# Designing a minibinder against a metal ABC transporter ATPase

The target is a metal ABC transporter ATPase, possibly a single domain of that protein. The site spans its N-terminal strand, the neighbouring strands and loops, and a helix alongside them.

Target sequence: MGVSMQIVYLGFAGTSQIEGEAATQLVRLERFSRSIAGCHLAIEAIRERPGGARAGAPATDIRCPVFDARLDLIMRNGDLVPIEHCSNADPNMAVRAAFDVAERKLNRHPV

The starting design is an 87-residue minibinder: MIKLKKLYGDYYVFYIEDPLPFPPPGDDGLVGVSFIIPKDATDKELKIFLKSFKKFLDYFIKEYKGDPKGKALKRIRNKVKKIIKLL

Predicted structure:
Amino acid sequence: MGVSMQIVYLGFAGTSQIEGEAATQLVRLERFSRSIAGCHLAIEAIRERPGGARAGAPATDIRCPVFDARLDLIMRNGDLVPIEHCSNADPNMAVRAAFDVAERKLNRHPV
Amino acid sequence: MIKLKKLYGDYYVFYIEDPLPFPPPGDDGLVGVSFIIPKDATDKELKIFLKSFKKFLDYFIKEYKGDPKGKALKRIRNKVKKIIKLL
């Protein structure tokens, strides 16, 4: 029995690579399928704030955002359990980190 | 537009595609959605999942009030509502 996921890509076009990474990470949560029904993943591209850094470098590398991954677990009892946001310049790493946190939380058996 | 993209082990992978508005939005307006659904998911399980996703979308619609991403999210939510009715 698997665990369902949807991914929302905010401010950038999702890729097959990111989608595949998320699917790989989702497999890690399958052993908790008696406790969780699924999850909601959002990946947001966060771009540098040039207006806030007047002394800053030009926005020439604004095309290289930092990615913030947030993951909500859907418990079979109906509760929604948010996971701490994880950011990284590599969206695959942000996703992996979010699932690392989720797995650690599920291993603690929050009762 | 919902398109089956590929089979990924014991999962179906879908995405919701929306026609680009004219003129196309910049990066600030880009929103996409992928679904990774077990092959053995029942209609009941999928319905519950999509209702939960709709709540998740409502959060972002509120967060992006006045932002182009908010409009895209509303269009996606409407498509999710239609899918729920078919189940």
């Amino acid at each position: 029995m698997g665990v369902s996921m949807q991914i929302v890509y905010l401010g950038f076009a999702g890729t097959s690579q990111i989608e595949g990474e998320a699917a790989t990470q989702l497999v890690r949560l399958e052993r908790f399928s008696r406790s969780i029904a699924g999850c909601h993943l959002a990946i947001e591209a966060i771009r540098e704030r040039p207006g806030g850094a007047r002394a800053g470098a030009p926005a020439t590398d604004i095309r290289c955002p930092v990615f913030d991954a947030r993951l909500d677990l859907i418990m079979r009892n109906g509760d929604l359990v948010p996971i701490e946001h994880c950011s990284n310049a590599d969206p695959n790493m942000a996703v992996r980190a979010a699932f690392d946190v989720a797995e650690r939380k599920l291993n603690r058996h929050p009762v | 537009m919902i398109k089956l993209k590929k089979l990924y082990g014991d999962y179906y992978v879908f995405y919701i595609e929306d026609p680009l508005p004219f003129p196309p939005p910049g990066d600030d307006g880009l929103v996409g959605v992928s679904f990774i659904i077990p092959k053995d998911a029942t209609d009941k399980e999928l319905k519950i999942f999509l209702k939960s996703f709709k709540k998740f979308l409502d959060y972002f619609i509120k967060e992006y009030k006045g932002d182009p991403k908010g409009k895209a999210l509303k269009r996606i939510r409407n498509k999710v509502k239609k899918i729920i009715k078919l189940l």

Nothing here has been tested at the bench; all structures and changes in binding are computed. Each trial makes one swap in the parent sequence, meaning the best design so far.

## The binder's first strands

Problem: What happens when binder Tyr11, in the second strand, becomes His?

Solution: Predicted binding is essentially unchanged, and Tyr stays. Tyr lies against target Leu26 and hydrogen-bonds to Glu30. The shorter His gives these up but bonds to the backbone of target Val3, which may compensate.

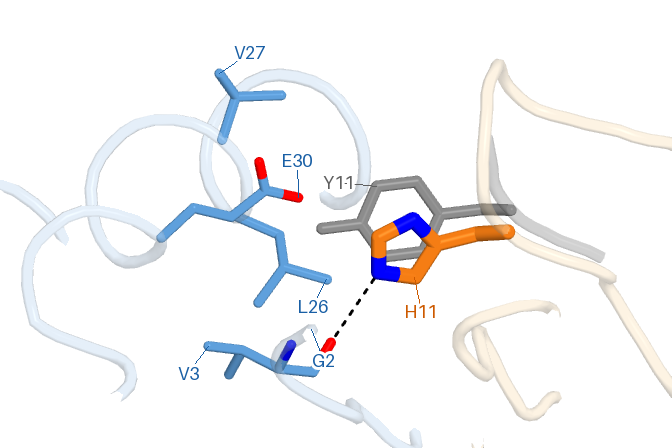
Tyr11 to His near target Val3, Leu26 and Glu30, with the old side chain gray, the new one orange and target residues blue. These views use one predicted model apiece and draw its polar contacts as dashes; the text counts only contacts that most of the models share.

Problem: How does the charge reversal Lys6 to Glu affect the binder's first strand?

Solution: Predicted affinity holds about level, so the parent sequence stands. Lys forms a salt bridge with target Glu19, whereas Glu finds no lasting partner. That bridge appears dispensable.

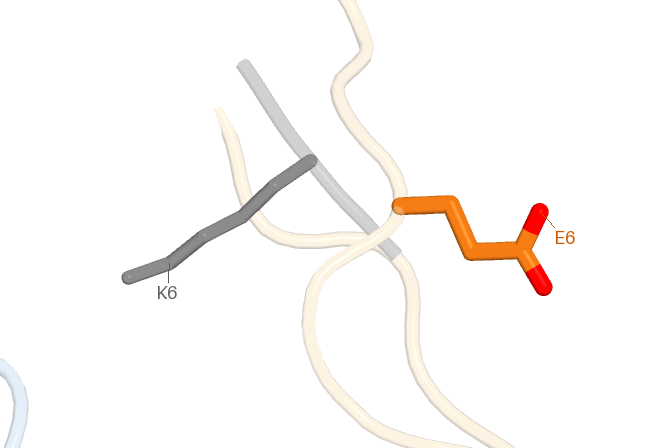
Lys6 to Glu, with the old binder overlaid on the new pose and no target residue near enough to draw.

## The binder's second helix

Problem: What does the swap Lys69 to Asn do in this helix?

Solution: Predicted binding is reduced, and Lys is kept. Lys rests against target Leu10, probably through its long hydrocarbon stem, while the shorter Asn only grazes Gly11. Binder Phe56 also loses touch with target Val8.

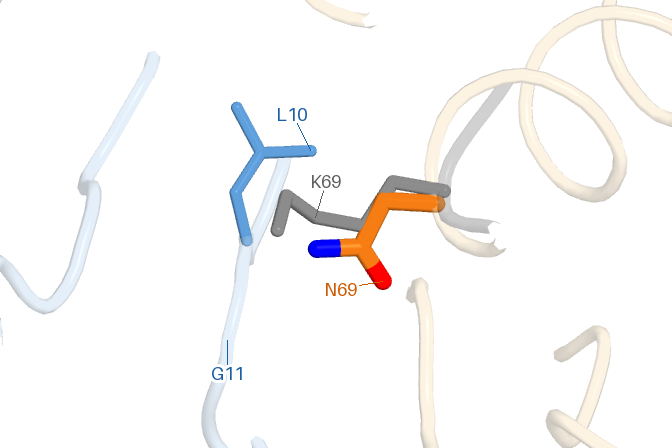
Lys69 to Asn beside target Leu10 and Gly11.

Problem: And Leu73 to Phe, one turn further along?

Solution: The modelled interface deteriorates, so Leu remains. Phe keeps Leu's contact with target Leu10 and adds Val8, but binder Val31 and Phe56 lose those same partners, and binder Asp27 loses its salt bridge to target Arg47. The ring may crowd its neighbours.

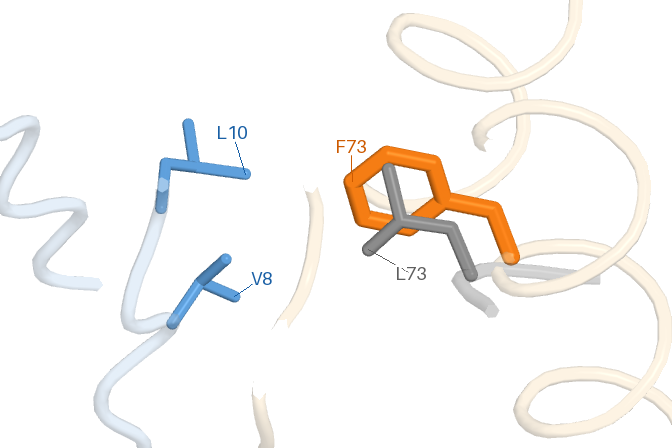
Leu73 to Phe with target Val8 and Leu10.

## The binder's sheet

Problem: What follows from Gly32 to Ser in the binder's third strand?

Solution: Predicted affinity hardly moves, and the swap is not adopted. Both residues make the same backbone hydrogen bond with target Tyr9, and the Ser side chain adds no contact.

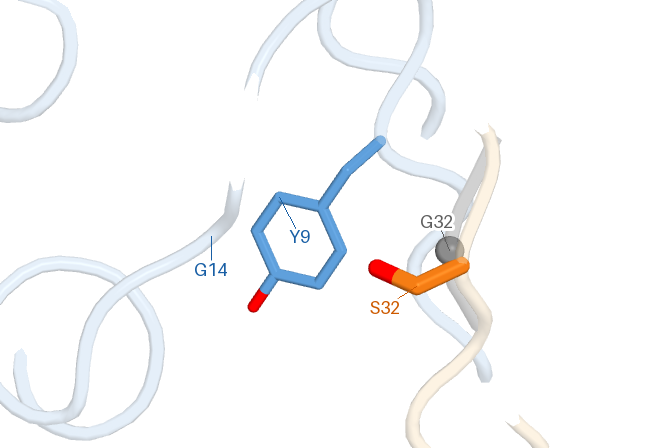
Gly32 to Ser near target Tyr9 and Gly14.

Problem: How does the binder fare with Tyr11 to Arg?

Solution: Predicted binding is about the same, leaving Tyr in place. Arg trades the contact with target Leu26 and the hydrogen bond to Glu30 for a Glu30 salt bridge and a bond to Val3's backbone. This position seems to accept several hydrogen-bond donors.

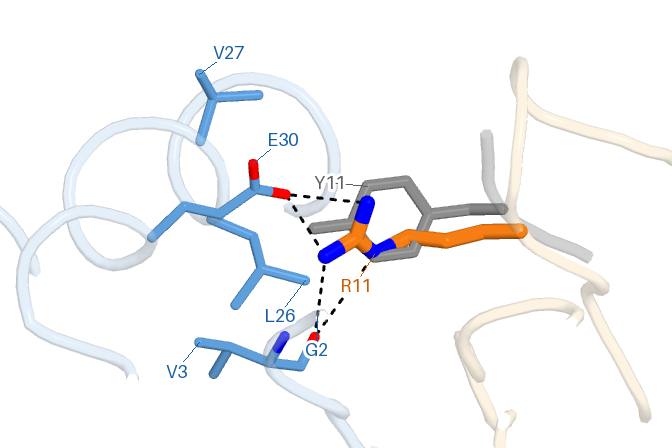
Tyr11 to Arg with target Val3, Leu26 and Glu30.

Problem: What comes of Val31 to Trp in the third strand?

Solution: Predicted affinity falls, and Val is retained. Val touches target Leu10, whereas Trp reaches Phe12 and Ala13 instead. Binder Leu30 loses its backbone hydrogen bond to target Gly11 and its contact with Phe12, suggesting that the large ring disturbs the end of the strand pairing.

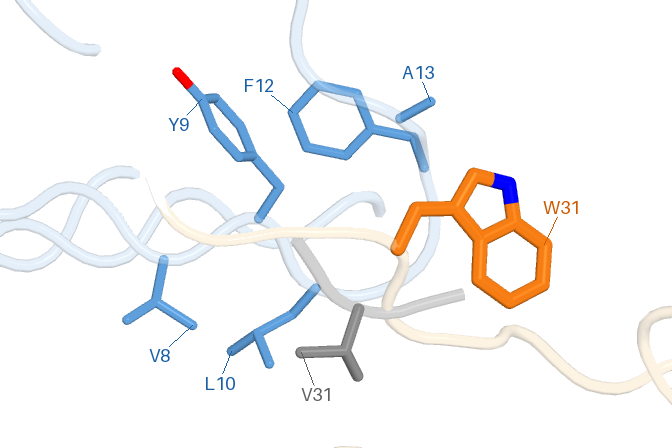
Val31 to Trp among target Leu10, Phe12 and Ala13.

## The binder's helices

Problem: What is the effect of Lys69 to Trp?

Solution: The modelled interface deteriorates, and the parent sequence stays. Trp keeps target Leu10 and adds Gly11, Glu44 and Arg54, but binder Tyr64 loses Leu10 and binder Ile36 loses target Leu26. The added bulk may displace contacts that matter more.

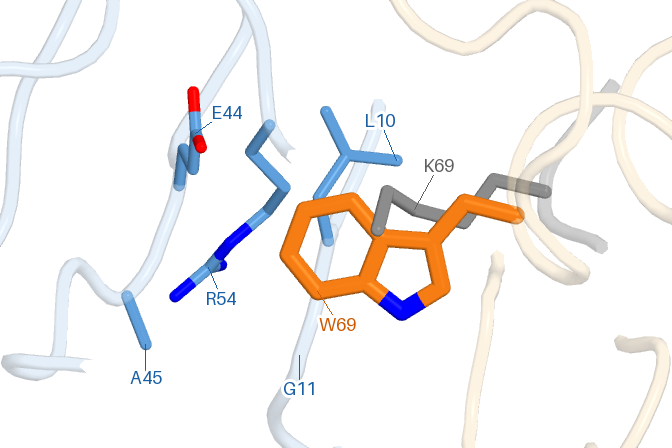
Lys69 to Trp with target Leu10, Gly11, Glu44 and Arg54.

Problem: What does Phe56 to His do in the binder's first helix?

Solution: Predicted binding is improved, and His56 joins the parent sequence. Phe lies against target Val8, His40, Leu41, Ala42 and Asp72. His keeps only His40 and Leu41, but hydrogen-bonds to Gln6. Elsewhere, binder Tyr15 gains target Tyr9 and Gly14, while binder Val31 and Phe49 shed contacts. A polar ring plausibly suits this partly polar patch, though the wider shifts may contribute.

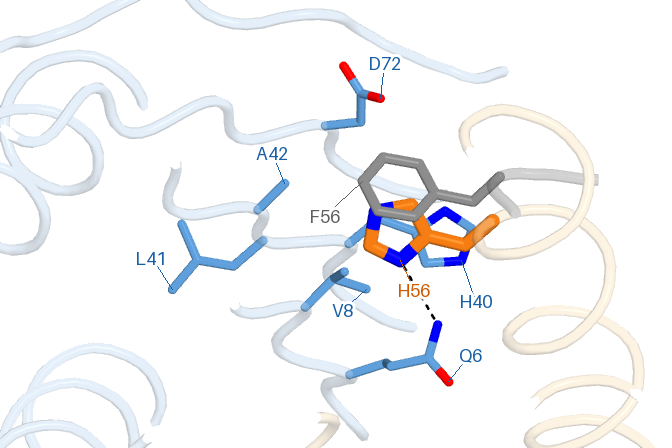
Phe56 to His with target Gln6, Val8, His40 and Leu41.

Problem: With His56 in place, how does Lys69 to Ile fare?

Solution: Predicted affinity falls, so Lys stays. Ile only brushes target Leu10, and binder Leu30 loses target Phe12. Taken with Asn and Trp, this suggests that the position favors a long, slender, flexible side chain, although charge could also matter.

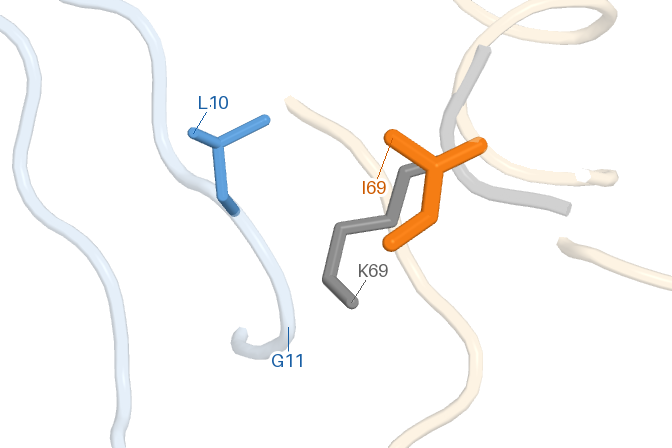
Lys69 to Ile beside target Leu10 and Gly11.

## The face toward the target's helix

Problem: What happens with Ile36 to Phe in the binder's third strand?

Solution: Predicted binding is effectively unchanged, and Ile remains. Both pair with target Met5 through the backbone and touch Met5 and Ala23. Phe exchanges Ala22 for Ile7 and Glu19, while binder Val13 loses Glu19, apparently an even trade.

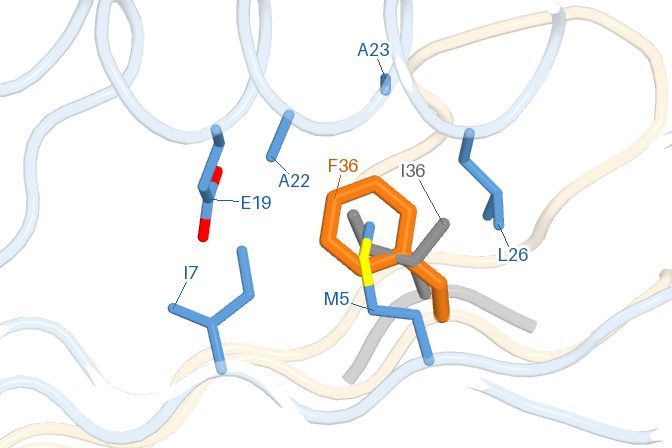
Ile36 to Phe among target Met5, Ile7, Glu19 and Ala23.

Problem: And Val13 to Tyr, in the second strand?

Solution: Predicted binding is reduced, so Val is kept. Tyr adds a hydrogen bond to target Glu19, which Val simply touches. However, binder Tyr8 loses target Gly20 and Ala23, and binder Ser34 no longer nestles against Glu19. The larger residue may push the target's helix away.

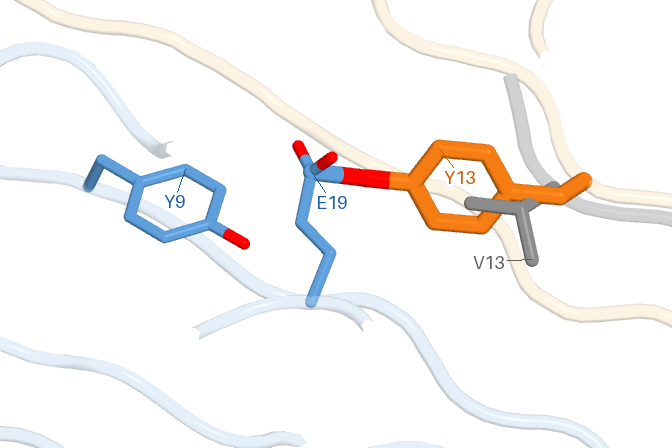
Val13 to Tyr with target Tyr9 and Glu19.

## Across the binder's first helix and sheet

Problem: What does Tyr59 to Phe do in the first helix?

Solution: The modelled interface is neither better nor worse, and Tyr stays. Either ring only skims target Arg70, so the hydroxyl appears to contribute little.

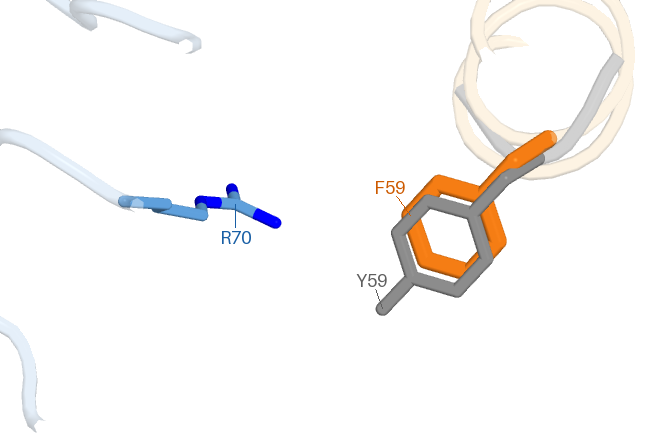
Tyr59 to Phe beside target Arg70.

Problem: What follows from Gly32 to Ala?

Solution: Predicted affinity rises, and Ala32 is carried forward. The backbone bond to target Tyr9 persists, and the new methyl group settles against that residue, although binder Leu73 loses target Leu10. Since Ser makes no such contact and brings no gain, a small nonpolar group seems the best fit.

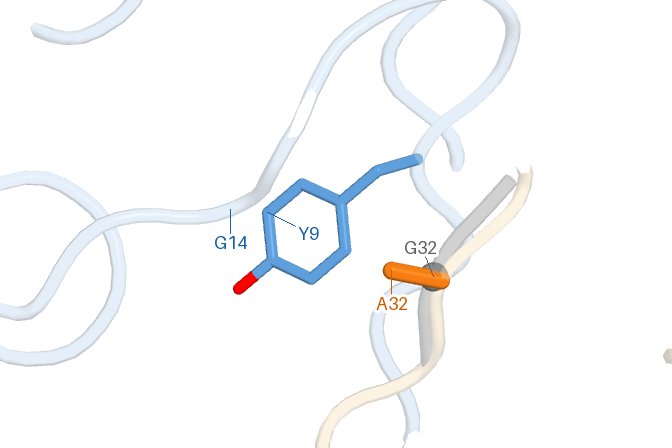
Gly32 to Ala near target Tyr9 and Gly14.

Problem: How does Phe60 to Asp affect the first helix?

Solution: The modelled interface deteriorates sharply, and Phe is retained. Phe covers target Leu10, Ala42 and Arg70, while Asp only hydrogen-bonds to His40. Binder Ser52 loses its bonds to target His40, and binder His56 its bond to target Gln6. A short, charged side chain probably leaves this largely hydrophobic patch poorly covered.

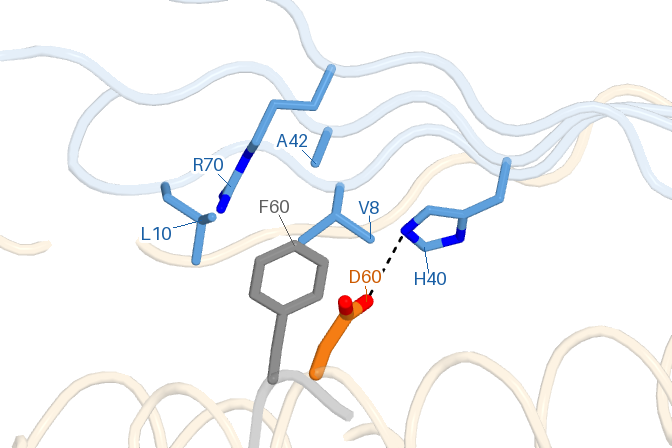
Phe60 to Asp with target Leu10, His40, Ala42 and Arg70.

Problem: What comes of Lys5 to Arg in the binder's first strand?

Solution: Predicted binding is little changed, and the parent sequence stands. Lys has no stable target contact in this parent, whereas Arg forms a salt bridge with target Glu19 and bonds to Gly14's backbone. The contacts do not explain why no gain follows.

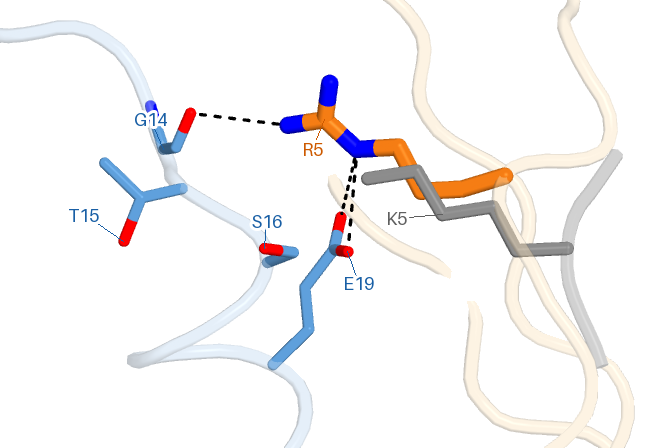
Lys5 to Arg with target Gly14 and Glu19.

## What the target wants

The best design carries Phe56 to His and Gly32 to Ala, and its predicted binding is greatly improved over the start: MIKLKKLYGDYYVFYIEDPLPFPPPGDDGLVAVSFIIPKDATDKELKIFLKSFKKHLDYFIKEYKGDPKGKALKRIRNKVKKIIKLL

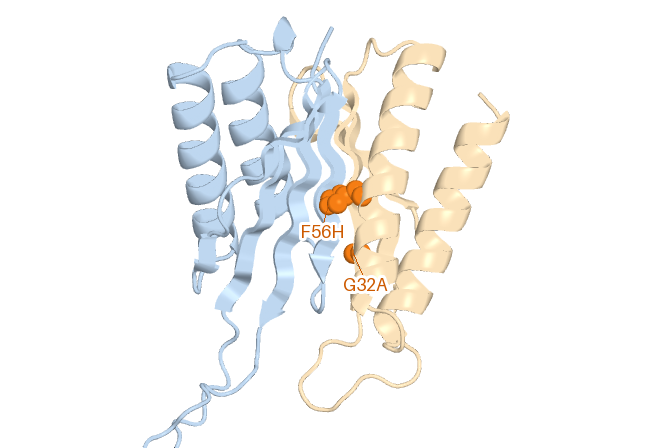
The final complex, with the target pale blue, the binder pale orange and the side chains that differ from the start as orange spheres.

The predictions favor a binder strand whose residues 30, 32, 34 and 36 pair through the backbone with target Gly11, Tyr9, Ile7 and Met5. They prefer a small nonpolar side chain at binder position 32 and compact ones at 13 and 31. In the binder's helices, they favor His56 bonding to target Gln6, a large hydrophobic residue at 60 over target Leu10 and Ala42, and the original Lys69 and Leu73.

Binder positions 5, 6, 11, 36 and 59 tolerate the swaps tried, and new salt bridges there bring no clear predicted gain. The changes to avoid are Asp at 60 and bulky rings at 13, 31, 69 or 73, which make new contacts at their neighbours' expense.